# Side-chain requirements for a minibinder against an Acetobacter CHRD domain-containing protein

The site on this Acetobacter CHRD domain-containing protein consists largely of strands, on which small alanines and serines lie among aromatic and charged residues. A binder must satisfy exposed backbone groups while fitting side chains to this uneven surface. All structures and binding effects described here are computed, and none has been measured.

Target sequence: MRSYYSSFLKTVLTAACITALATSAHAERSEHYSGTFAPERNAPTKASGKVDTLFYPAAHVLRYTASWKDLSGPMKVAHFHGPAAENKKAVPFATVHQTTPTSMSGSLLLTPQQEEMLRNGKVYLNLQTPAYPNGEVKAQLTQ

Starting binder, 80 residues: QIGYPEALDGGPAVKRRLDKDTLTVWLFPARDDPEDPDVATVLTVPKSAVKVEDRTRKNGRPYKAYRLTYKGKTYRAVSR

Folding the sequences together gives this model.
């Protein structure tokens, strides 16, 4: 009797702890914004790479992945900047770091103003290196 | 210096909406899955469906770990 009760109680608790019962479920489609790294301010760099982002409007979340190769040195830090048209400068609004020596991934919560910049193609991501402390490469994000 | 707690391993970005007893949760696809859809699953779940554990980083700093199981998959996130 005691063994059966212990087994029953254990099973019930395990089932209750593991199973999530959603009262509703639906999908949110992302908006894609992407770009490729090009030299910033005519830096004589051979670095290349790409940025892919998924923006979820109801979540206000931008999920990003970037990869690169042939930077002049280790990437120190990266920033999202806006608002700026292609080949213009803007202030940074988010600081991000690599997750491997040649890539990064992460998520940002955007403000309404930053969402507007993104939708208008006015956001770029730049990579800073020791040789180029103001940026070696940047990628403008467009649909 | 702007940061947002990242979901580890494609776990939920928990966003509370509407009811004090429920949560709206976004389950994002795995980042490194080349066939992963561009679509997040949005759930309304009871607060109890999201398990919270207190944990400690190697440097001694505390953080929280979140866990949700949905359709046989476990989704994880951590606090900053």
């Amino acid at each position: 009797m005691r063994s059966y009760y212990s087994s029953f109680l254990k099973t019930v608790l395990t089932a209750a702890c593991i199973t999530a019962l959603a009262t509703s479920a639906h999908a949110e489609r992302s908006e894609h914004y992407s770009g490729t790294f090009a030299p910033e301010r005519n830096a004589p760099t051979k670095a290349s790479g790409k940025v892919d982002t998924l923006f979820y409007p109801a979540a206000h979340v931008l999920r990003y992945t970037a990869s690169w190769k042939d930077l002049s040195g280790p990437m120190k830090v990266a920033h999202f900047h806006g608002p700026a048209a292609e080949n213009k400068k803007a202030v940074p609004f988010a600081t991000v770091h690599q997750t491997t020596p040649t890539s990064m991934s992460g998520s940002l919560l955007l403000t309404p103003q930053q969402e507007e910049m993104l939708r208008n193609g006015k956001v770029y991501l730049n990579l800073q290196t020791p040789a180029y402390p103001n940026g070696e490469v940047k990628a403008q994000l467009t649909q | 210096q702007i940061g947002y707690p990242e979901a580890l391993d494609g776990g939920p970005a928990v966003k509370r909406r509407l009811d004090k007893d429920t949560l709206t949760v976004w389950l994002f696809p795995a980042r490194d899955d080349p066939e992963d859809p561009d679509v997040a699953t949005v759930l309304t779940v009871p607060k109890s469906a999201v398990k919270v554990e207190d944990r400690t980083r190697k440097n001694g700093r505390p953080y929280k770990a979140y866990r949700l199981t949905y359709k046989g998959k476990t989704y994880r996130a951590v606090s900053r």

Binder residues 38 to 44 pair with the target backbone between T23 and S30, while binder W26, F28 and R31 meet the neighbouring surface. Each variant is compared with the baseline, the best design at that point.

## 1. A40W

With A40W, predicted affinity falls sharply. Binder A40 shares backbone hydrogen bonds with target E28 and rests against target Y56, whereas the tryptophan variant cannot be placed reliably. The indole is probably too bulky for a position this close to the target.

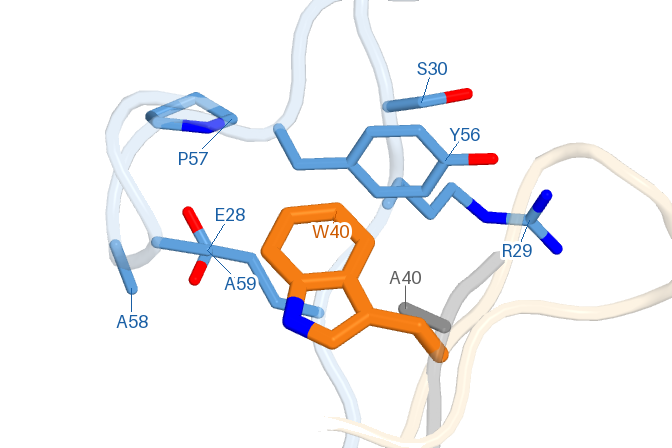
A40W near target E28 and Y56, with the old side chain gray, the new one orange and target residues blue. Each close-up shows one of several predicted models, with close polar atoms joined by dashes; a bond that most other predictions lack is treated as absent in the text.

## 2. D38S

D38S is predicted to be harmless. The binder shifts and its V39 leaves target R29, but serine keeps the aspartate's hydrogen bonds to target S30. These use the binder's backbone, which may explain why the carboxylate is dispensable here.

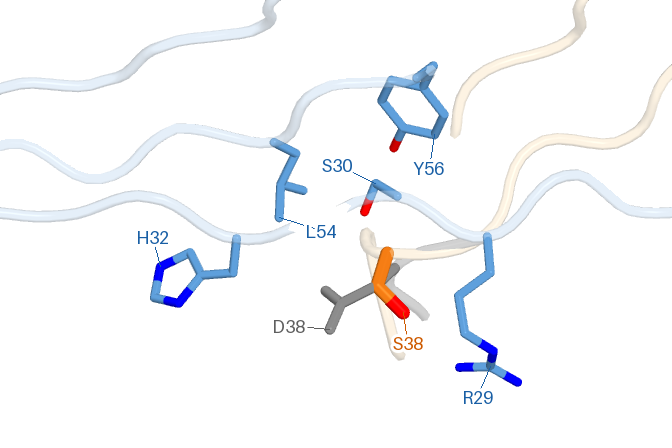
D38S with target R29, S30, H32 and Y56.

## 3. F28Y and R31A

Together, F28Y and R31A are predicted to be very harmful. Binder F28 lies against target Y56, V61 and R63, and binder R31 hydrogen-bonds to the backbone of target Y64 and G106, despite the nearby positive charge of R63. The variant has no dependable binding geometry. The added hydroxyl, the lost arginine or both could be responsible.

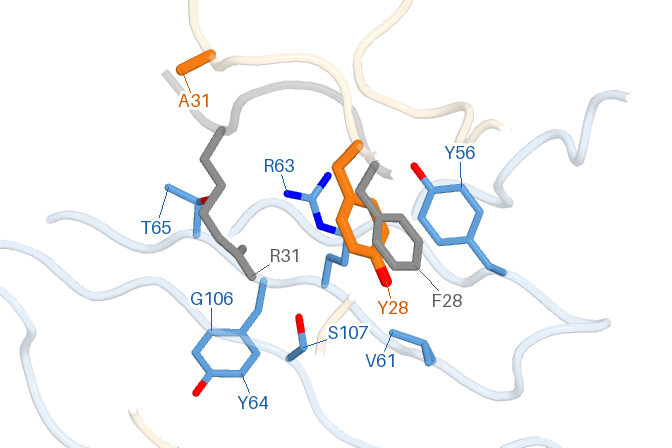
F28Y and R31A, laid onto the earlier pose, near target Y56, V61, R63 and G106.

## 4. E6L

Predicted affinity is essentially unchanged by E6L. The glutamate touches target G106, while leucine finds no lasting contact as the binder shifts, suggesting that the original contact contributes little.

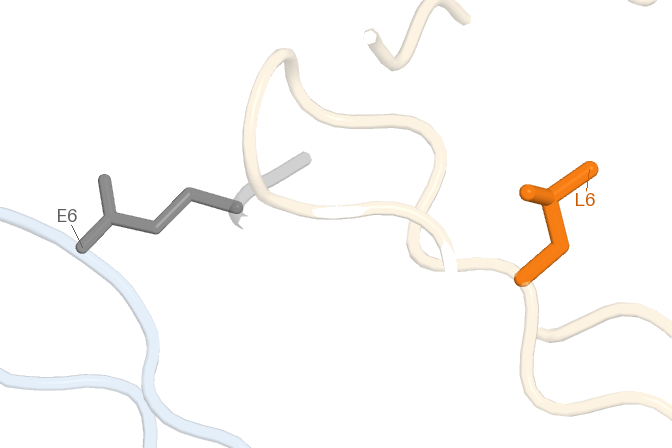
E6L, with the old binder laid onto the new pose and no target residue close enough to draw.

## 5. P12F

Predicted affinity rises with P12F, which becomes the baseline. Neither side chain steadily touches the target, but the binder repositions and its R31 reaches target T65. The effect seems indirect, perhaps because replacing proline relaxes a constraint on the binder's second strand.

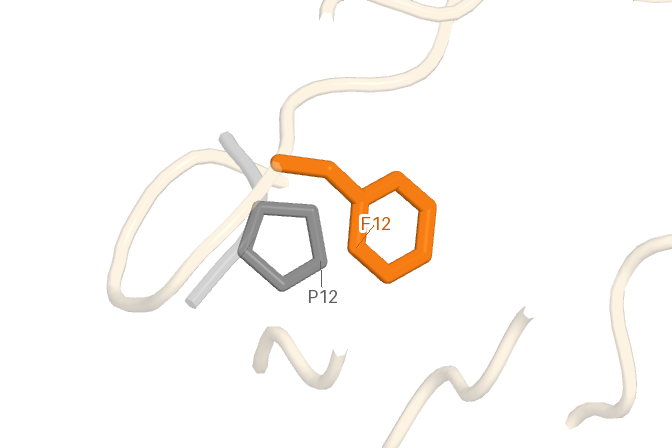
P12F, with no target residue close enough to draw.

## 6. A49Q

A49Q lowers predicted affinity. Alanine sits against target A20, whereas glutamine only grazes target L21 and T23, and binder V39 loses target R29. A longer, polar side chain appears poorly suited to this small nonpolar contact.

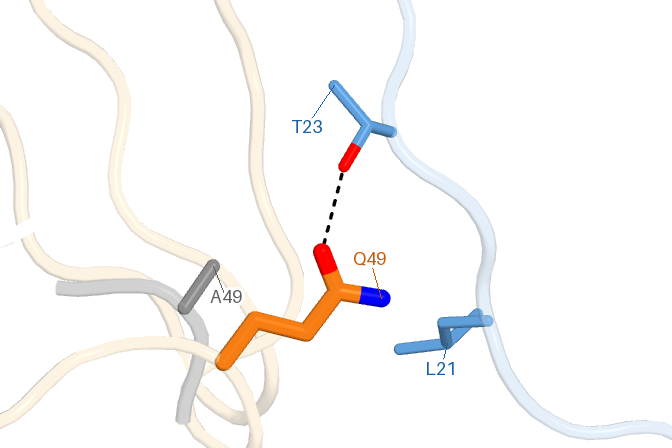
A49Q near target L21 and T23, with the old binder laid onto the new pose.

## 7. V42I and E53L

Predicted affinity is lower with V42I and E53L. Isoleucine keeps the valine's backbone pairing and packing with target H26 and also reaches target E28. Binder position 53 has no persistent target contact in either form. The contacts do not explain the decline, and neither mutation is isolated.

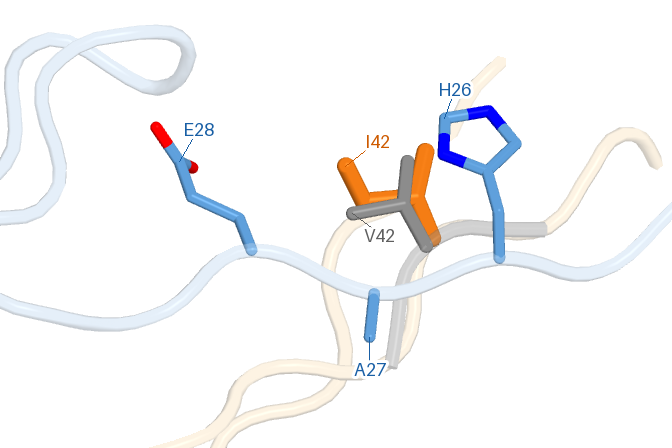
V42I with target H26, A27 and E28.

## 8. A7S and L8F

The combination of A7S and L8F is predicted to be helpful, and both enter the baseline. Binder L8 lies on target S107 and L109. Phenylalanine instead covers target L54, R63, Y64, T65, S105 and G106, and its backbone hydrogen-bonds to R63. The new serine only brushes target G106 and S107, where alanine had no steady contact.

Binder Q1 and P5 also gain contacts, while binder R31 and V39 lose target T65 and R29, respectively. A flat ring plausibly suits the surface around a glycine, although the two mutations share the credit.

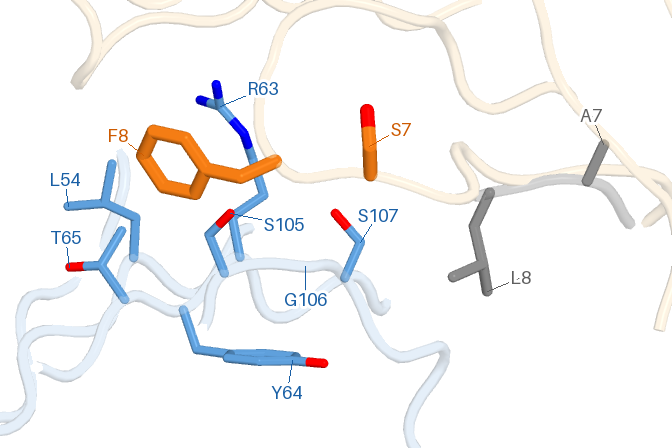
A7S and L8F near target R63, T65, G106 and S107, with the old binder laid onto the new pose.

## 9. G11A

G11A gives a much higher predicted affinity and is carried forward. Neither residue holds a contact with the target. However, binder P5 now meets target S107, and binder E6 pairs with that residue's backbone, while binder Q1 and F8 lose target L109 and L54, respectively. Alanine is less flexible than glycine and may hold the preceding loop in a shape suited to binding.

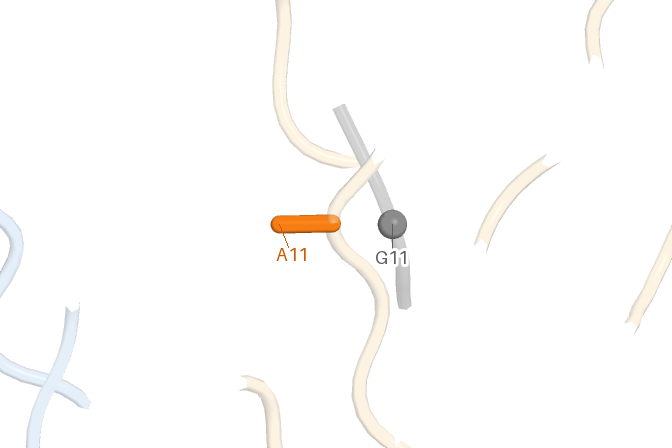
G11A, with no target residue near enough to be shown.

## 10. L43I

With L43I, predicted affinity falls. Both isomers touch target A22 and A25. Binder V42 loses target A27, although binder K15 gains hydrogen bonds to target A58 and H60. Branching nearer the backbone may disturb the strand's fit, but the contacts leave this uncertain.

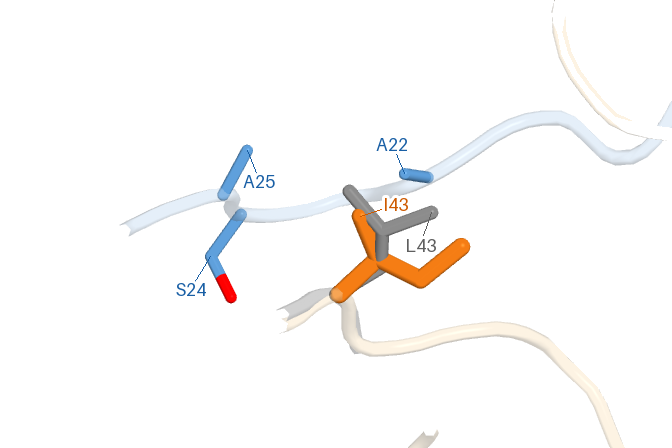
L43I with target A22, S24 and A25.

## 11. V42M

V42M is predicted to be strongly harmful. Methionine retains the pairing and packing with target H26 but loses the valine's contact with target A27. Binder T44 gains a hydrogen bond to target T23, while binder E6 no longer pairs with target S107. Hydrophobicity alone appears insufficient here, and valine's compact shape may matter.

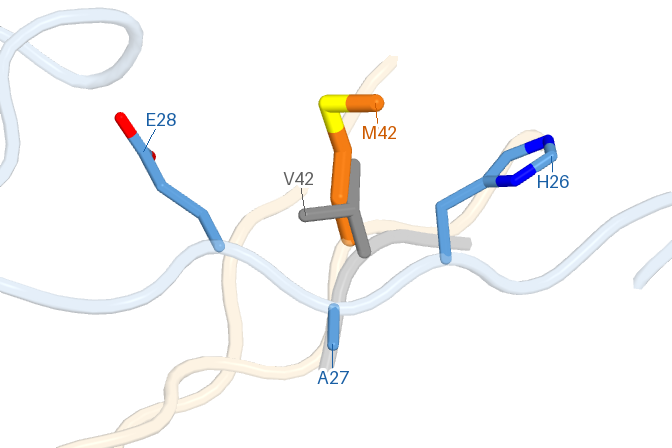
V42M with target H26, A27 and E28.

## 12. V42R and L43F

V42R with L43F leaves predicted affinity about level, so the baseline stands. Arginine stays paired with target H26 and trades target A27 for a salt bridge with target E28. Binder D38 gains another salt bridge, with target R29. Phenylalanine keeps target A25 but loses A22, and binder T44 loses its hydrogen bonds to target T23 and S24. The new charge pairs may offset these losses.

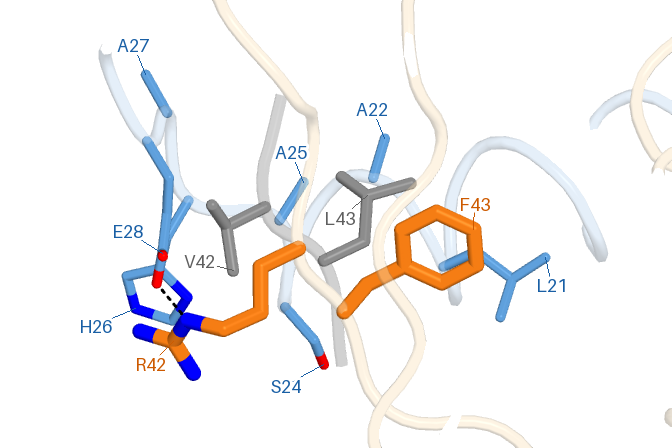
V42R and L43F with target A22, A25, H26 and E28.

## 13. F8P

Predicted affinity is far lower with F8P. Proline keeps none of the phenylalanine's contacts from target R63 to G106. The binder shifts, its E6 and S7 lose their hydrogen bonds to target S107, and its R31 approaches the like charge of target R63. Proline removes the aromatic surface and constrains the backbone, and either could displace the loop.

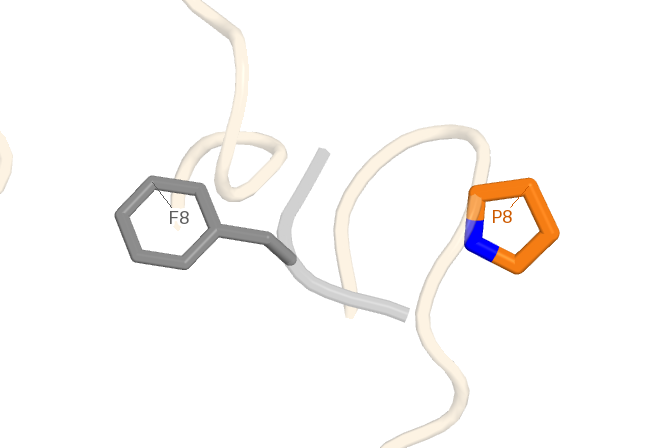
F8P, with the old binder laid onto the new pose and no target residue within drawing range.

## 14. V42T

V42T causes a large fall in predicted affinity, and no trustworthy complex emerges. Threonine resembles valine in shape but replaces a methyl with a hydroxyl. That group may be poorly accommodated where valine packs against target H26 and A27.

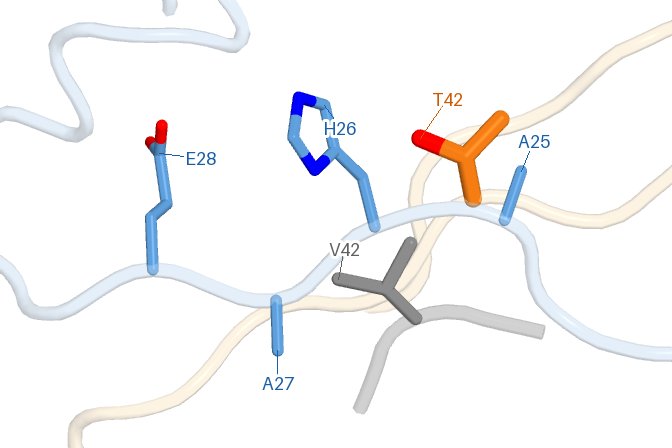
V42T with target A25, H26, A27 and E28.

## 15. T44E

The predicted effect of T44E is neutral. Glutamate keeps the backbone pairing with target S24, but loses the threonine's pairing with target T23 and its side-chain hydrogen bond to S24. Binder V45 also leaves target A22. This end of the strand seems comparatively tolerant.

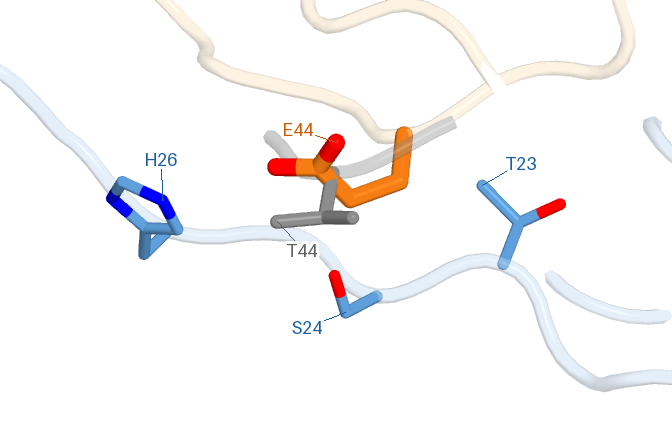
T44E with target T23, S24 and H26.

## 16. Y4L and S7D

Y4L and S7D together lower predicted affinity greatly. Leucine, like tyrosine, contacts target L109, but aspartate loses the serine's backbone hydrogen bond to target S107. Binder E6, R31 and V42 also lose contacts with target S107, S105 and A27, respectively. Disruption of the loop is a plausible cause, though it cannot be assigned to either mutation alone.

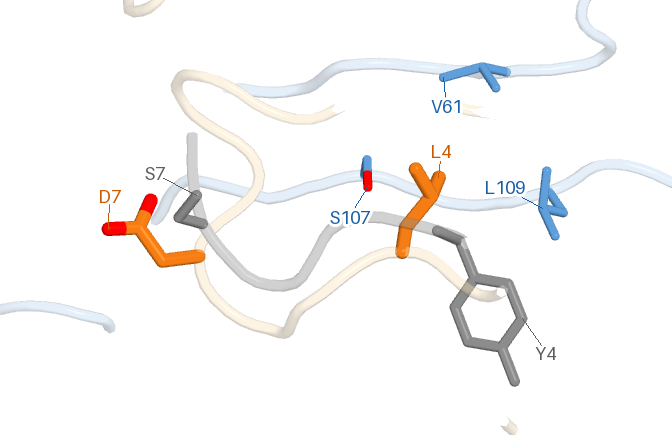
Y4L and S7D near target V61, S107 and L109, with the old binder laid onto the new pose.

## What the target asks of a binder

The best design is variant 9, which carries A7S, L8F, G11A and P12F. Its interface is modelled with confidence, and its predicted affinity is much higher than that of the starting binder.

Final sequence: QIGYPESFDGAFAVKRRLDKDTLTVWLFPARDDPEDPDVATVLTVPKSAVKVEDRTRKNGRPYKAYRLTYKGKTYRAVSR

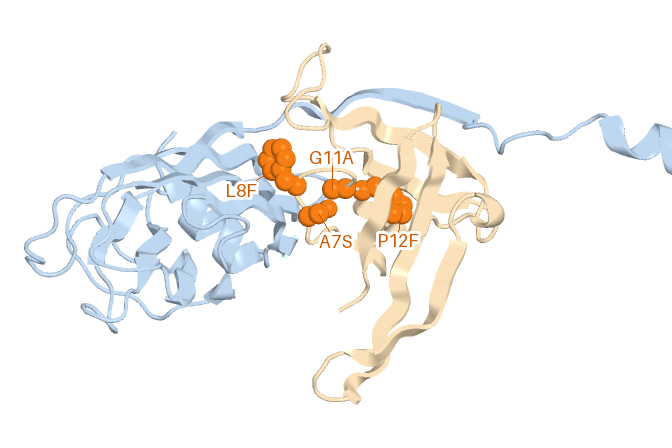
The final complex, with the target pale blue, the binder pale orange and the mutated side chains as orange spheres.

The predictions favor a binder strand paired with target T23 to S30, carrying a small residue at 40, valine at 42 and leucine at 43. Arginine at 42 is tolerated in the company of F43, and positions 38 and 44 accept the polar substitutions tried. Beside this strand, they favor retaining binder F28 and R31, tested only together, and alanine at 49.

They also favor a binder loop that hydrogen-bonds to target S107, with serine at 7 and phenylalanine at 8 covering the surface around target R63 and G106. Binder A11 and F12 appear to support the interface without touching the target. The changes to avoid are tryptophan at 40, methionine or threonine at 42, isoleucine at 43, glutamine at 49 and proline at 8, along with the pairs F28Y with R31A, V42I with E53L, and Y4L with S7D.